# Side-chain substitutions in a minibinder for a Cytophagia protein

The target was a carboxypeptidase regulatory-like domain-containing protein from Cytophagia, possibly a single domain of it.

Target sequence: MKKLFLLVIVILLSHNVQAQKQGIRGKITWSSGNQMPGPDKKSSTTKGIKRKIFIYEVATLEQVVQEEGFYKNINTKLVKEAKSCRNGRFRIKLPVGTYSVFVQESKGLWANLFDGKGQINAVQINNSTWTELNMNVNYMAAY

Starting minibinder, 65 residues: EHYEYAGIVKIDDKEYMIAYKDGYWYVFEAIRKGNKIKKLEKVKEKESDDSFKNLNPLKLFKKIL

Backbone model:
């Protein structure tokens, strides 16, 4: 009787071993110069960069004011600010939910990927899952 | 070639780059290897007019196609 009760308590306590951890991870890269595939590759650069990252509750194109690809007003809730490392990698914990992710640039917040629903650089975060999100800042690139 | 870049629209596991040059709007299918665009294949082009002003990338995509 006592041994079974103690065993049940230990089993119940051990089920809380891992705190839930989820969010986004990936790399921010910078691209400039001629990015067209071909023999003239020495005129192009792509590298990992350190940048501020701003994470909002998911935003559609109807919920923002943008000028030339830079966002001046995002009409959803700011959830978190973070930074990538010097090599561009980042790992950011987030609650379960759907978010729009922006990179801070000198002219404003930047993102250039949209889905068919008009969601801006959207990512879904599920329980205990790391979601890969790579961001290429390329407004100075030529194609 | 120097295109003004409006954004990328991802639909049905394909990525489309919306770009502008010399009075024309373009949709390219963007083909990636890793994080880099390896190839741009032109899907459609359309001569720009005043109806293209102030359209977001998704509306541009639909209007060009």
């Amino acid at each position: 009787m006592k041994k079974l009760f103690l065993l049940v308590i230990v089993i119940l306590l051990s089920h809380n071993v891992q705190a839930q951890k989820q969010g986004i991870r990936g790399k921010i890269t910078w691209s400039s110069g001629n990015q067209m595939p071909g023999p003239d590759k020495k005129s192009s650069t792509t590298k990992g960069i350190k940048r501020k990252i701003f994470i909002y509750e998911v935003a559609t194109l109807e919920q923002v004011v943008q000028e030339e690809g830079f966002y001046k007003n995002i009409n959803t809730k700011l959830v978190k600010e973070a930074k990538s490392c010097r090599n561009g990698r980042f790992r950011i914990k987030l609650p379960v939910g759907t978010y729009s992710v922006f990179v801070q640039e000198s002219k404003g917040l930047w993102a250039n990927l949209f889905d068919g629903k008009g969601q801006i650089n959207a990512v879904q975060i599920n329980n205990s899952t790391w979601t890969e999100l790579n961001m290429n800042v390329n407004y100075m690139a030529a194609y | 070639e120097h295109y003004e870049y409006a954004g990328i629209v991802k639909i049905d596991d394909k990525e489309y780059m919306i770009a502008y040059k010399d009075g024309y709007w373009y949709v390219f299918e963007a083909i990636r290897k890793g994080n880099k665009i390896k190839k741009l294949e032109k899907v459609k082009e359309k001569e720009s007019d005043d109806s293209f002003k102030n359209l977001n990338p998704l509306k541009l995509f639909k209007k060009i196609l």

The site consisted largely of target loops. The binder's first strand ran along target residues Asn112 to Gly116, with backbone hydrogen bonds from Ile8 and Lys10. Binder Tyr3, Met17, Ile37 and Leu40 gathered around target Tyr143, while binder Asn56 and Pro57, where the helix begins, met target Leu61 and Phe114, respectively.

All structures, and every verdict on whether binding rose, fell or held, came from computation rather than measurement. Each variant was built on and compared with the running best, initially the starting design.

## Asn35 to Gln

Changing Asn35 to Gln made predicted binding much weaker. This binder loop residue had rested against target Asn134, and the variant could not be placed reliably on the target. Gln keeps the amide but adds a methylene, so the position may have been sensitive to reach.

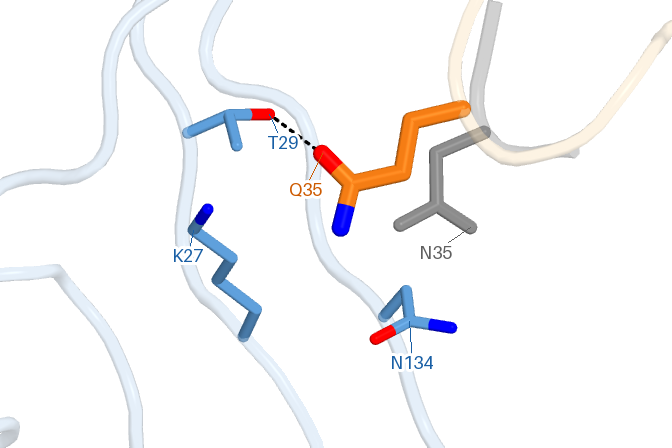
Asn35 to Gln near target Lys27, Thr29 and Asn134, with the old side chain gray, the new one orange and target residues blue. Each close-up shows one of several predicted models, with close polar atoms joined by dashes; the text follows the consensus of the predictions, so the two can differ.

## Leu40 to Arg

Leu40 to Arg was strongly disfavored by the calculation. From the binder's fourth strand, Leu40 had touched target Met36 and Tyr143; with Arg, no dependable complex emerged. A charged group was probably a poor match for these largely nonpolar neighbors.

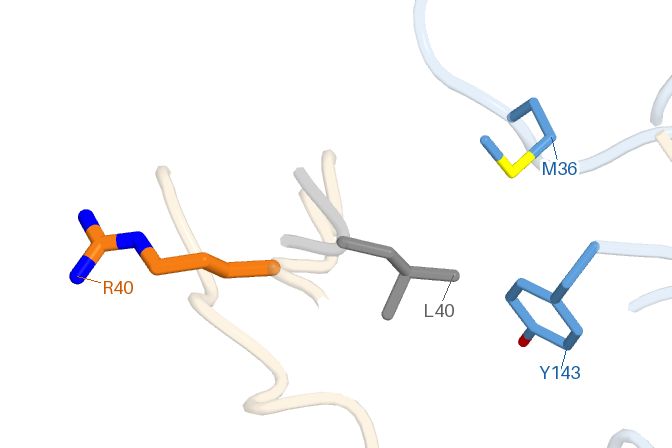
Leu40 to Arg, laid onto the earlier pose, with target Met36 and Tyr143.

## Tyr5 to Ser

With Tyr5 to Ser, the modelled interface improved greatly, and this variant became the running best. Tyr5, in the first strand, had hydrogen-bonded to target Asn112 and leaned against Asn138. Ser gave up both contacts and touched target Tyr143, while binder His2 gained a contact with target Asn34. The ring may have been too bulky here, despite its hydrogen bond.

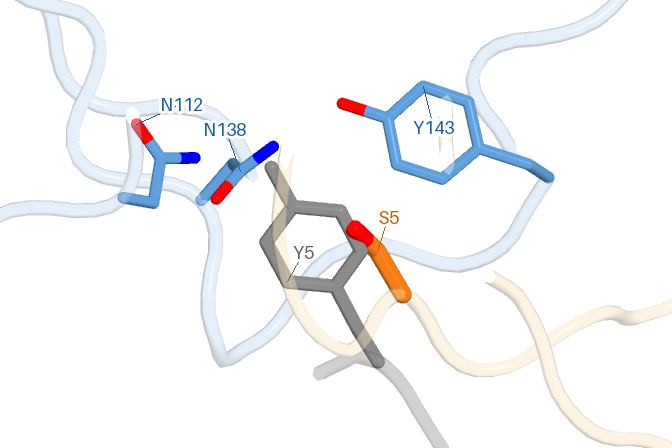
Tyr5 to Ser with target Asn112, Asn138 and Tyr143.

## Val9 to Ile, Asn35 to Lys and Pro57 to Glu

Combining Val9 to Ile, Asn35 to Lys and Pro57 to Glu was expected to reduce affinity sharply, and left the binder's position uncertain. Val9 had only grazed target Phe114 and Asp115, but Asn35 had hydrogen-bonded to target Asn134, and Pro57 had nestled against target Leu61 and Phe114. Either new charge could have been unwelcome, though neither was isolated.

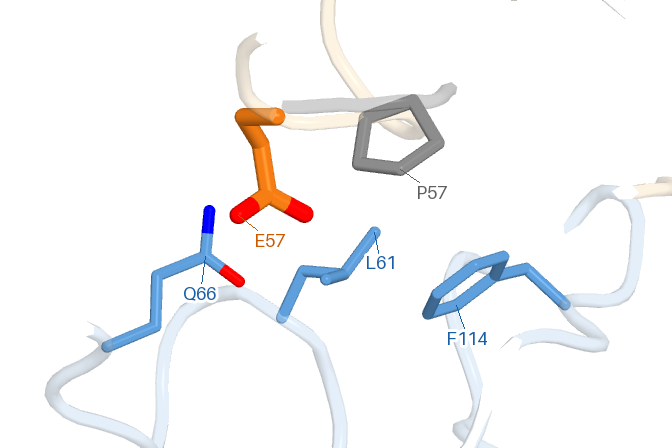
Pro57 to Glu, laid onto the earlier pose, with target Leu61, Gln66 and Phe114.

## Gly7 to Ala, Ile11 to Val and Leu40 to Met

The variant with Gly7 to Ala, Ile11 to Val and Leu40 to Met was predicted to bind far worse. Ala7 and Lys10 gained contacts with target Phe114 and Leu113, respectively. However, the shorter Val11 scarcely reached target Gly116, and Met40 kept target Met36 but lost Tyr143. Binder His2, Asn35 and Ile37 also lost contacts. Conservative substitutions together seemed to have loosened the fit.

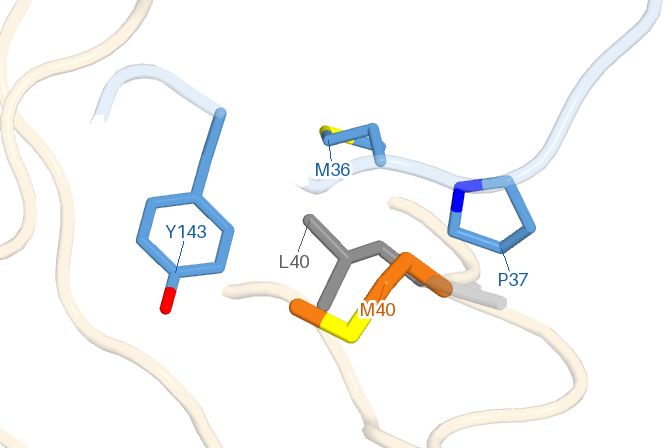
Leu40 to Met with target Met36, Pro37 and Tyr143.

## Ser5 to Arg, Val9 to Tyr and Ile11 to Ser

After Ser5 to Arg, Val9 to Tyr and Ile11 to Ser, the modelled interface deteriorated badly. The binder sat differently, with Arg5 hydrogen-bonding to target Tyr71 and the backbones of Gly69 and Ala111 instead of touching Tyr143. Neither Tyr9 nor Ser11 kept a lasting hold on the target. The new bonds apparently did not compensate for the original arrangement.

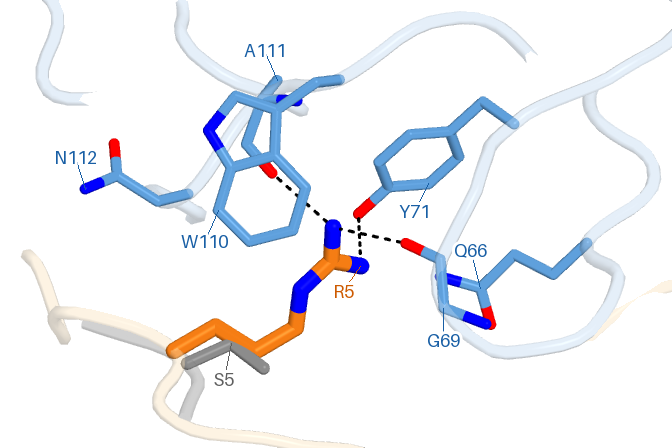
Ser5 to Arg, with the old binder laid onto the new pose, near target Gln66, Gly69, Tyr71, Trp110, Ala111 and Asn112.

## Ala6 to Lys

For Ala6 to Lys, predicted binding was much weaker. Ala6, in the first strand, had made no persistent target contact, and the variant had no trustworthy placement. The contacts did not explain this loss.

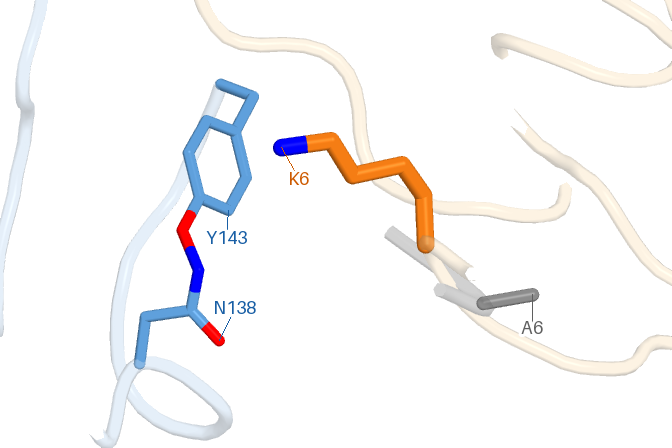
Ala6 to Lys near target Asn138 and Tyr143.

## Lys39 to Gln

Lys39 to Gln was disfavored by the calculation. This fourth-strand Lys had brushed target Met36, whereas Gln made no consistent contact, and binder His2 lost its touch on target Asn34. The shorter side chain may have lacked reach, although the lost charge could also have mattered.

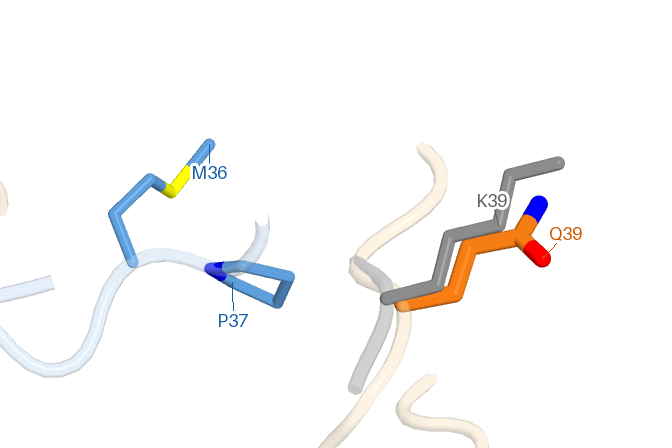
Lys39 to Gln with target Met36 and Pro37.

## Lys38 to Arg

Lys38 to Arg left predicted binding essentially unchanged and was not carried forward. Lys had skimmed target Met36 and Pro37, and Arg skimmed only Pro37. Exchanging one long cation for another at the edge of the interface plausibly mattered little.

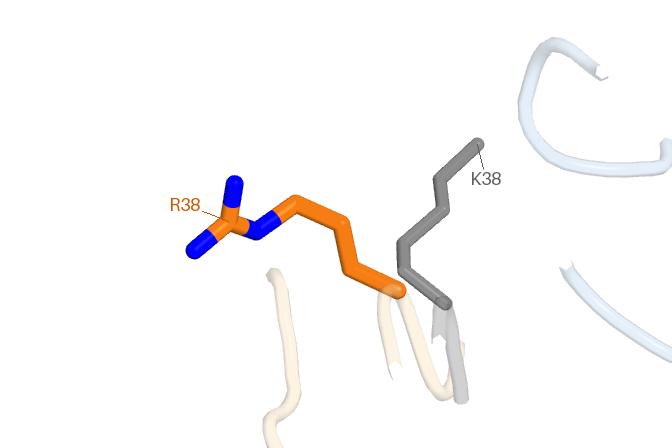
Lys38 to Arg, with no target residue close enough to be drawn.

## Ser5 to Glu, Ile8 to Val and Lys36 to Arg

Together, Ser5 to Glu, Ile8 to Val and Lys36 to Arg were expected to reduce affinity. Glu5 traded contact with target Tyr143 for hydrogen bonds to Asn112 and Asn138, and Val8 preserved the strand pairing and the contact with target Leu113. Arg36, however, lost target Thr46, and binder Asn35 drew away from target Asn134. Those losses may have outweighed the added bonds.

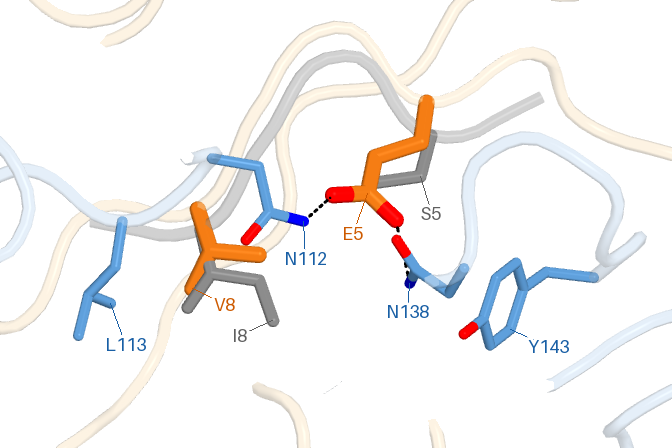
Ile8 to Val and Ser5 to Glu with target Asn112, Leu113, Asn138 and Tyr143.

## Leu40 to Phe, Pro57 to Leu and Lys59 to Leu

The calculation heavily disfavored Leu40 to Phe with Pro57 to Leu and Lys59 to Leu, finding no convincing complex. Lys59 had only a faint contact with target Glu62, but Leu40 and Pro57 had each filled a nonpolar patch. Their replacements were also hydrophobic, suggesting that shape, or proline's rigidity at the helix start, could have mattered.

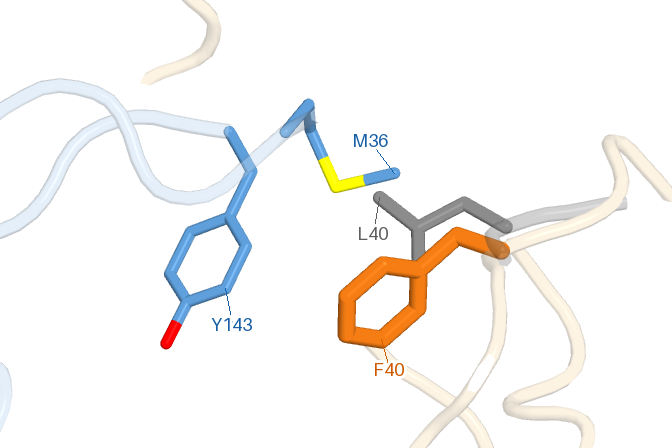
Leu40 to Phe, laid onto the earlier pose, with target Met36 and Tyr143.

## Ala6 to Lys, Ile8 to Gln and Ser48 to Ala

With Ala6 to Lys, Ile8 to Gln and Ser48 to Ala, the design was predicted to bind better and became the running best. Lys6 formed a salt bridge with target Glu68. Gln8 kept the backbone bonds to target Asn112 and Phe114 and exchanged the Leu113 contact for a side-chain hydrogen bond to Asn112. Loop residue 48 stayed clear of the target, and binder His2 lost target Asn34. Since Lys6 alone had fared badly, its effect appeared to depend on the accompanying substitutions.

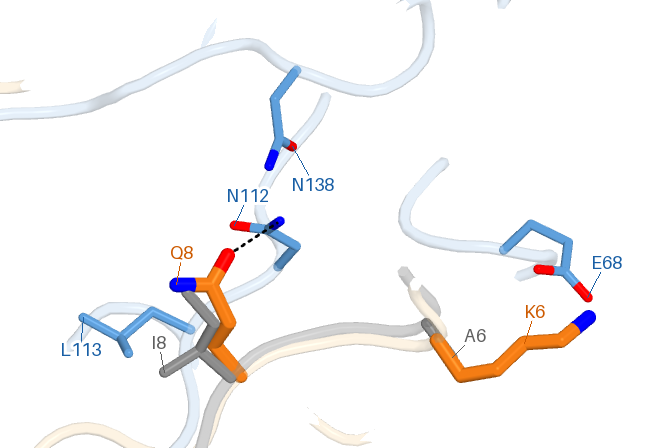
Ile8 to Gln and Ala6 to Lys with target Glu68, Asn112, Leu113 and Asn138.

## Gln8 to Lys

Gln8 to Lys was expected to reduce affinity greatly, and the binder could no longer be positioned with confidence. Gln had paired with target Asn112 through both backbone and side chain. As Ile had also been accommodated here, the new charge was a likelier problem than the missing amide.

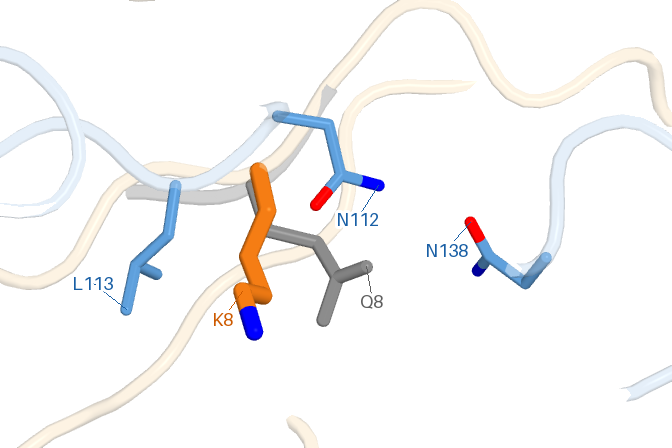
Gln8 to Lys, laid onto the earlier pose, with target Asn112, Leu113 and Asn138.

## Gln8 to Met, Val9 to Ala and Ile11 to Glu

Gln8 to Met, Val9 to Ala and Ile11 to Glu gave far weaker predicted binding and no credible placement. All three lay in the pairing strand. Met could not reproduce the amide's bond to target Asn112, Ala shortened a side chain lying near target Leu113 to Asp115, and Glu put a charge where Ile had covered target Gly116. Their effects could not be separated.

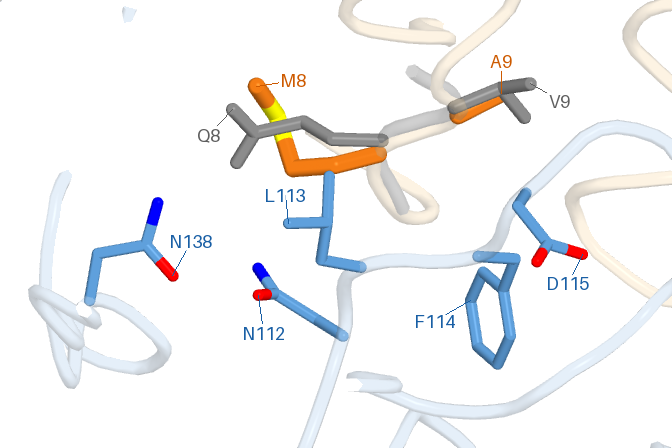
Gln8 to Met and Val9 to Ala, laid onto the earlier pose, with target Asn112, Leu113, Phe114, Asp115 and Asn138.

## Gln8 to Asp, Ile11 to Thr and Glu15 to Asp

The combination of Gln8 to Asp, Ile11 to Thr and Glu15 to Asp was predicted to bind much worse, with no well-defined complex. Glu15, in the second strand, had only just reached target Leu113. A charge beside target Asn112 or a smaller, more polar residue over target Gly116 seemed the more plausible cause.

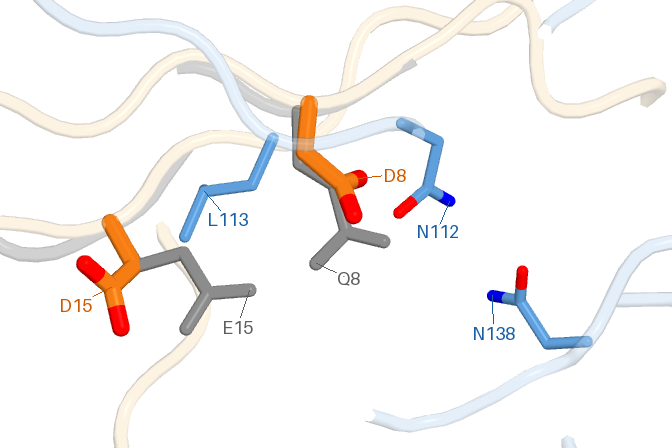
Gln8 to Asp and Glu15 to Asp, laid onto the earlier pose, with target Asn112, Leu113 and Asn138.

## His2 to Ile, Lys10 to His and Lys39 to Glu

With His2 to Ile, Lys10 to His and Lys39 to Glu, the modelled interface deteriorated sharply. The binder shifted, moving residue 2 from target Ala142 to Leu113 and Asp115. His10 lacked the backbone bond to target Phe114 and merely grazed Glu68, while Glu39 lost a light contact with target Pro37. Disrupted strand pairing probably contributed.

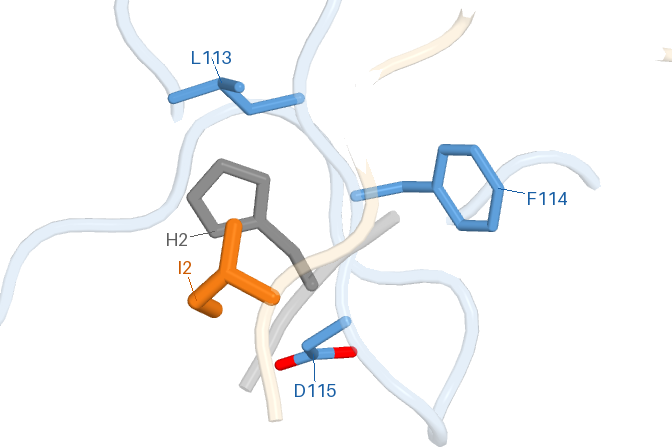
His2 to Ile, with the old binder laid onto the new pose, near target Leu113, Phe114 and Asp115.

## Lys6 to Arg, Leu40 to Gln and Asn56 to Ser

Predicted binding fell steeply with Lys6 to Arg, Leu40 to Gln and Asn56 to Ser, and the docking became unreliable. Arg retained the charge that had paired with target Glu68, but Ser shortened the residue touching target Leu61, and Gln brought an amide among target Met36, Pro37 and Tyr143. The result was consistent with a preference for Leu40, without isolating it.

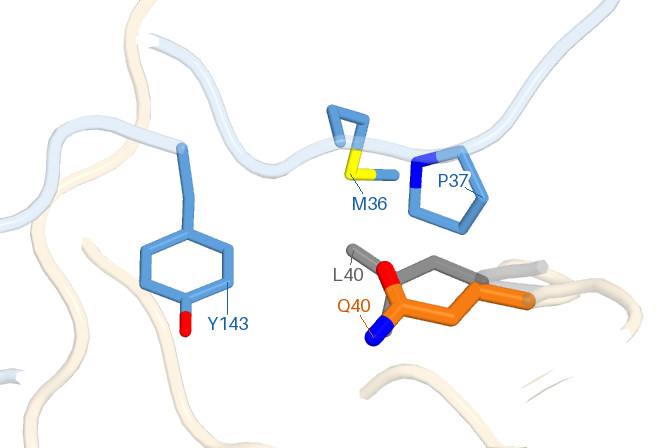
Leu40 to Gln with target Met36, Pro37 and Tyr143.

## Asn56 to Tyr

Asn56 to Tyr was strongly disfavored by the calculation. In the loop before the helix, Tyr kept the contact with target Leu61 and added a hydrogen bond to target Glu62, but binder Pro57 lost its own contact with Leu61. The larger ring may have displaced its neighbor.

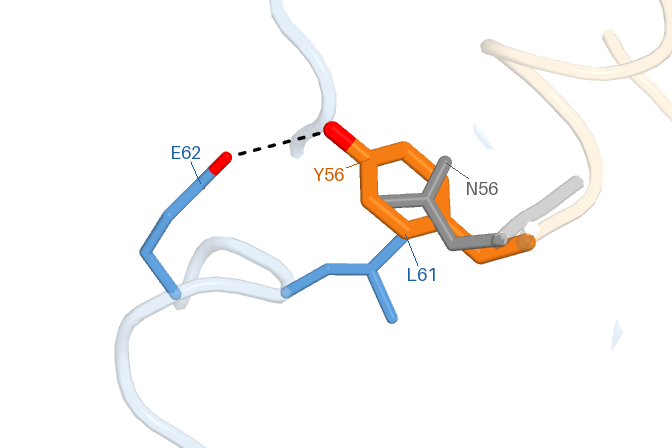
Asn56 to Tyr with target Leu61 and Glu62.

## Ser5 to Asp, Glu15 to Leu and Lys39 to Tyr

Ser5 to Asp, Glu15 to Leu and Lys39 to Tyr were together expected to enhance affinity, and all three were kept. Asp5 stayed against target Tyr143 and added a hydrogen bond to Asn138. Tyr39, replacing a Lys that had brushed target Pro37, lay against Tyr143 and hydrogen-bonded to its backbone. Leu15, like Glu, hardly reached target Leu113.

Elsewhere, binder Gln8 met target Leu113, Asn35 bonded to the backbone of target Met135, and Lys36 touched target Thr46, although Met17 lost Tyr143. The fit around Tyr143 and Asn138 offered a plausible explanation, but no single substitution could be credited.

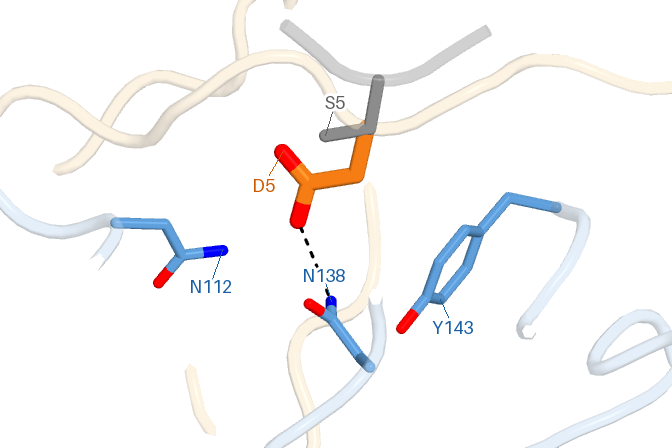
Ser5 to Asp with target Asn112, Asn138 and Tyr143.

## The resulting design

This last variant was the best overall, with a confidently modelled interface and far stronger predicted binding than the start. It carried Tyr5 to Asp, Ala6 to Lys, Ile8 to Gln, Glu15 to Leu, Lys39 to Tyr and Ser48 to Ala.

Final sequence: EHYEDKGQVKIDDKLYMIAYKDGYWYVFEAIRKGNKIKYLEKVKEKEADDSFKNLNPLKLFKKIL

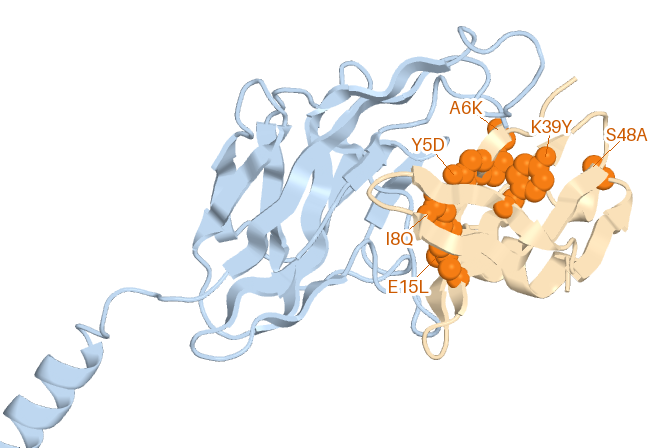
The whole final complex, with the target pale blue, the binder pale orange and side chains that differ from the start as orange spheres.

## What this target wants from a binder

The predictions favored backbone pairing of binder residues 8 and 10 with target Asn112 and Phe114, with an uncharged residue such as Gln at 8 and Ile11 over target Gly116. Around target Tyr143, the best design placed Tyr3, Ile37, Tyr39 and a short polar residue at 5. Ser was clearly favored over Tyr at 5, whereas Asp5 and Tyr39 were supported only in combination.

The predictions also favored keeping binder Asn35 beside target Thr29 and Asn134, and Asn56 and Pro57 against target Leu61. Leu40 was not among the final design's main contacts, yet every variant replacing it fared much worse.

The clearest things to avoid were a positive charge at 8 or 40, a longer amide at 35 and a bulky ring at 5 or 56. Extra hydrogen bonds were not enough by themselves: the calculation favored them when the strand pairing and most surrounding contacts survived.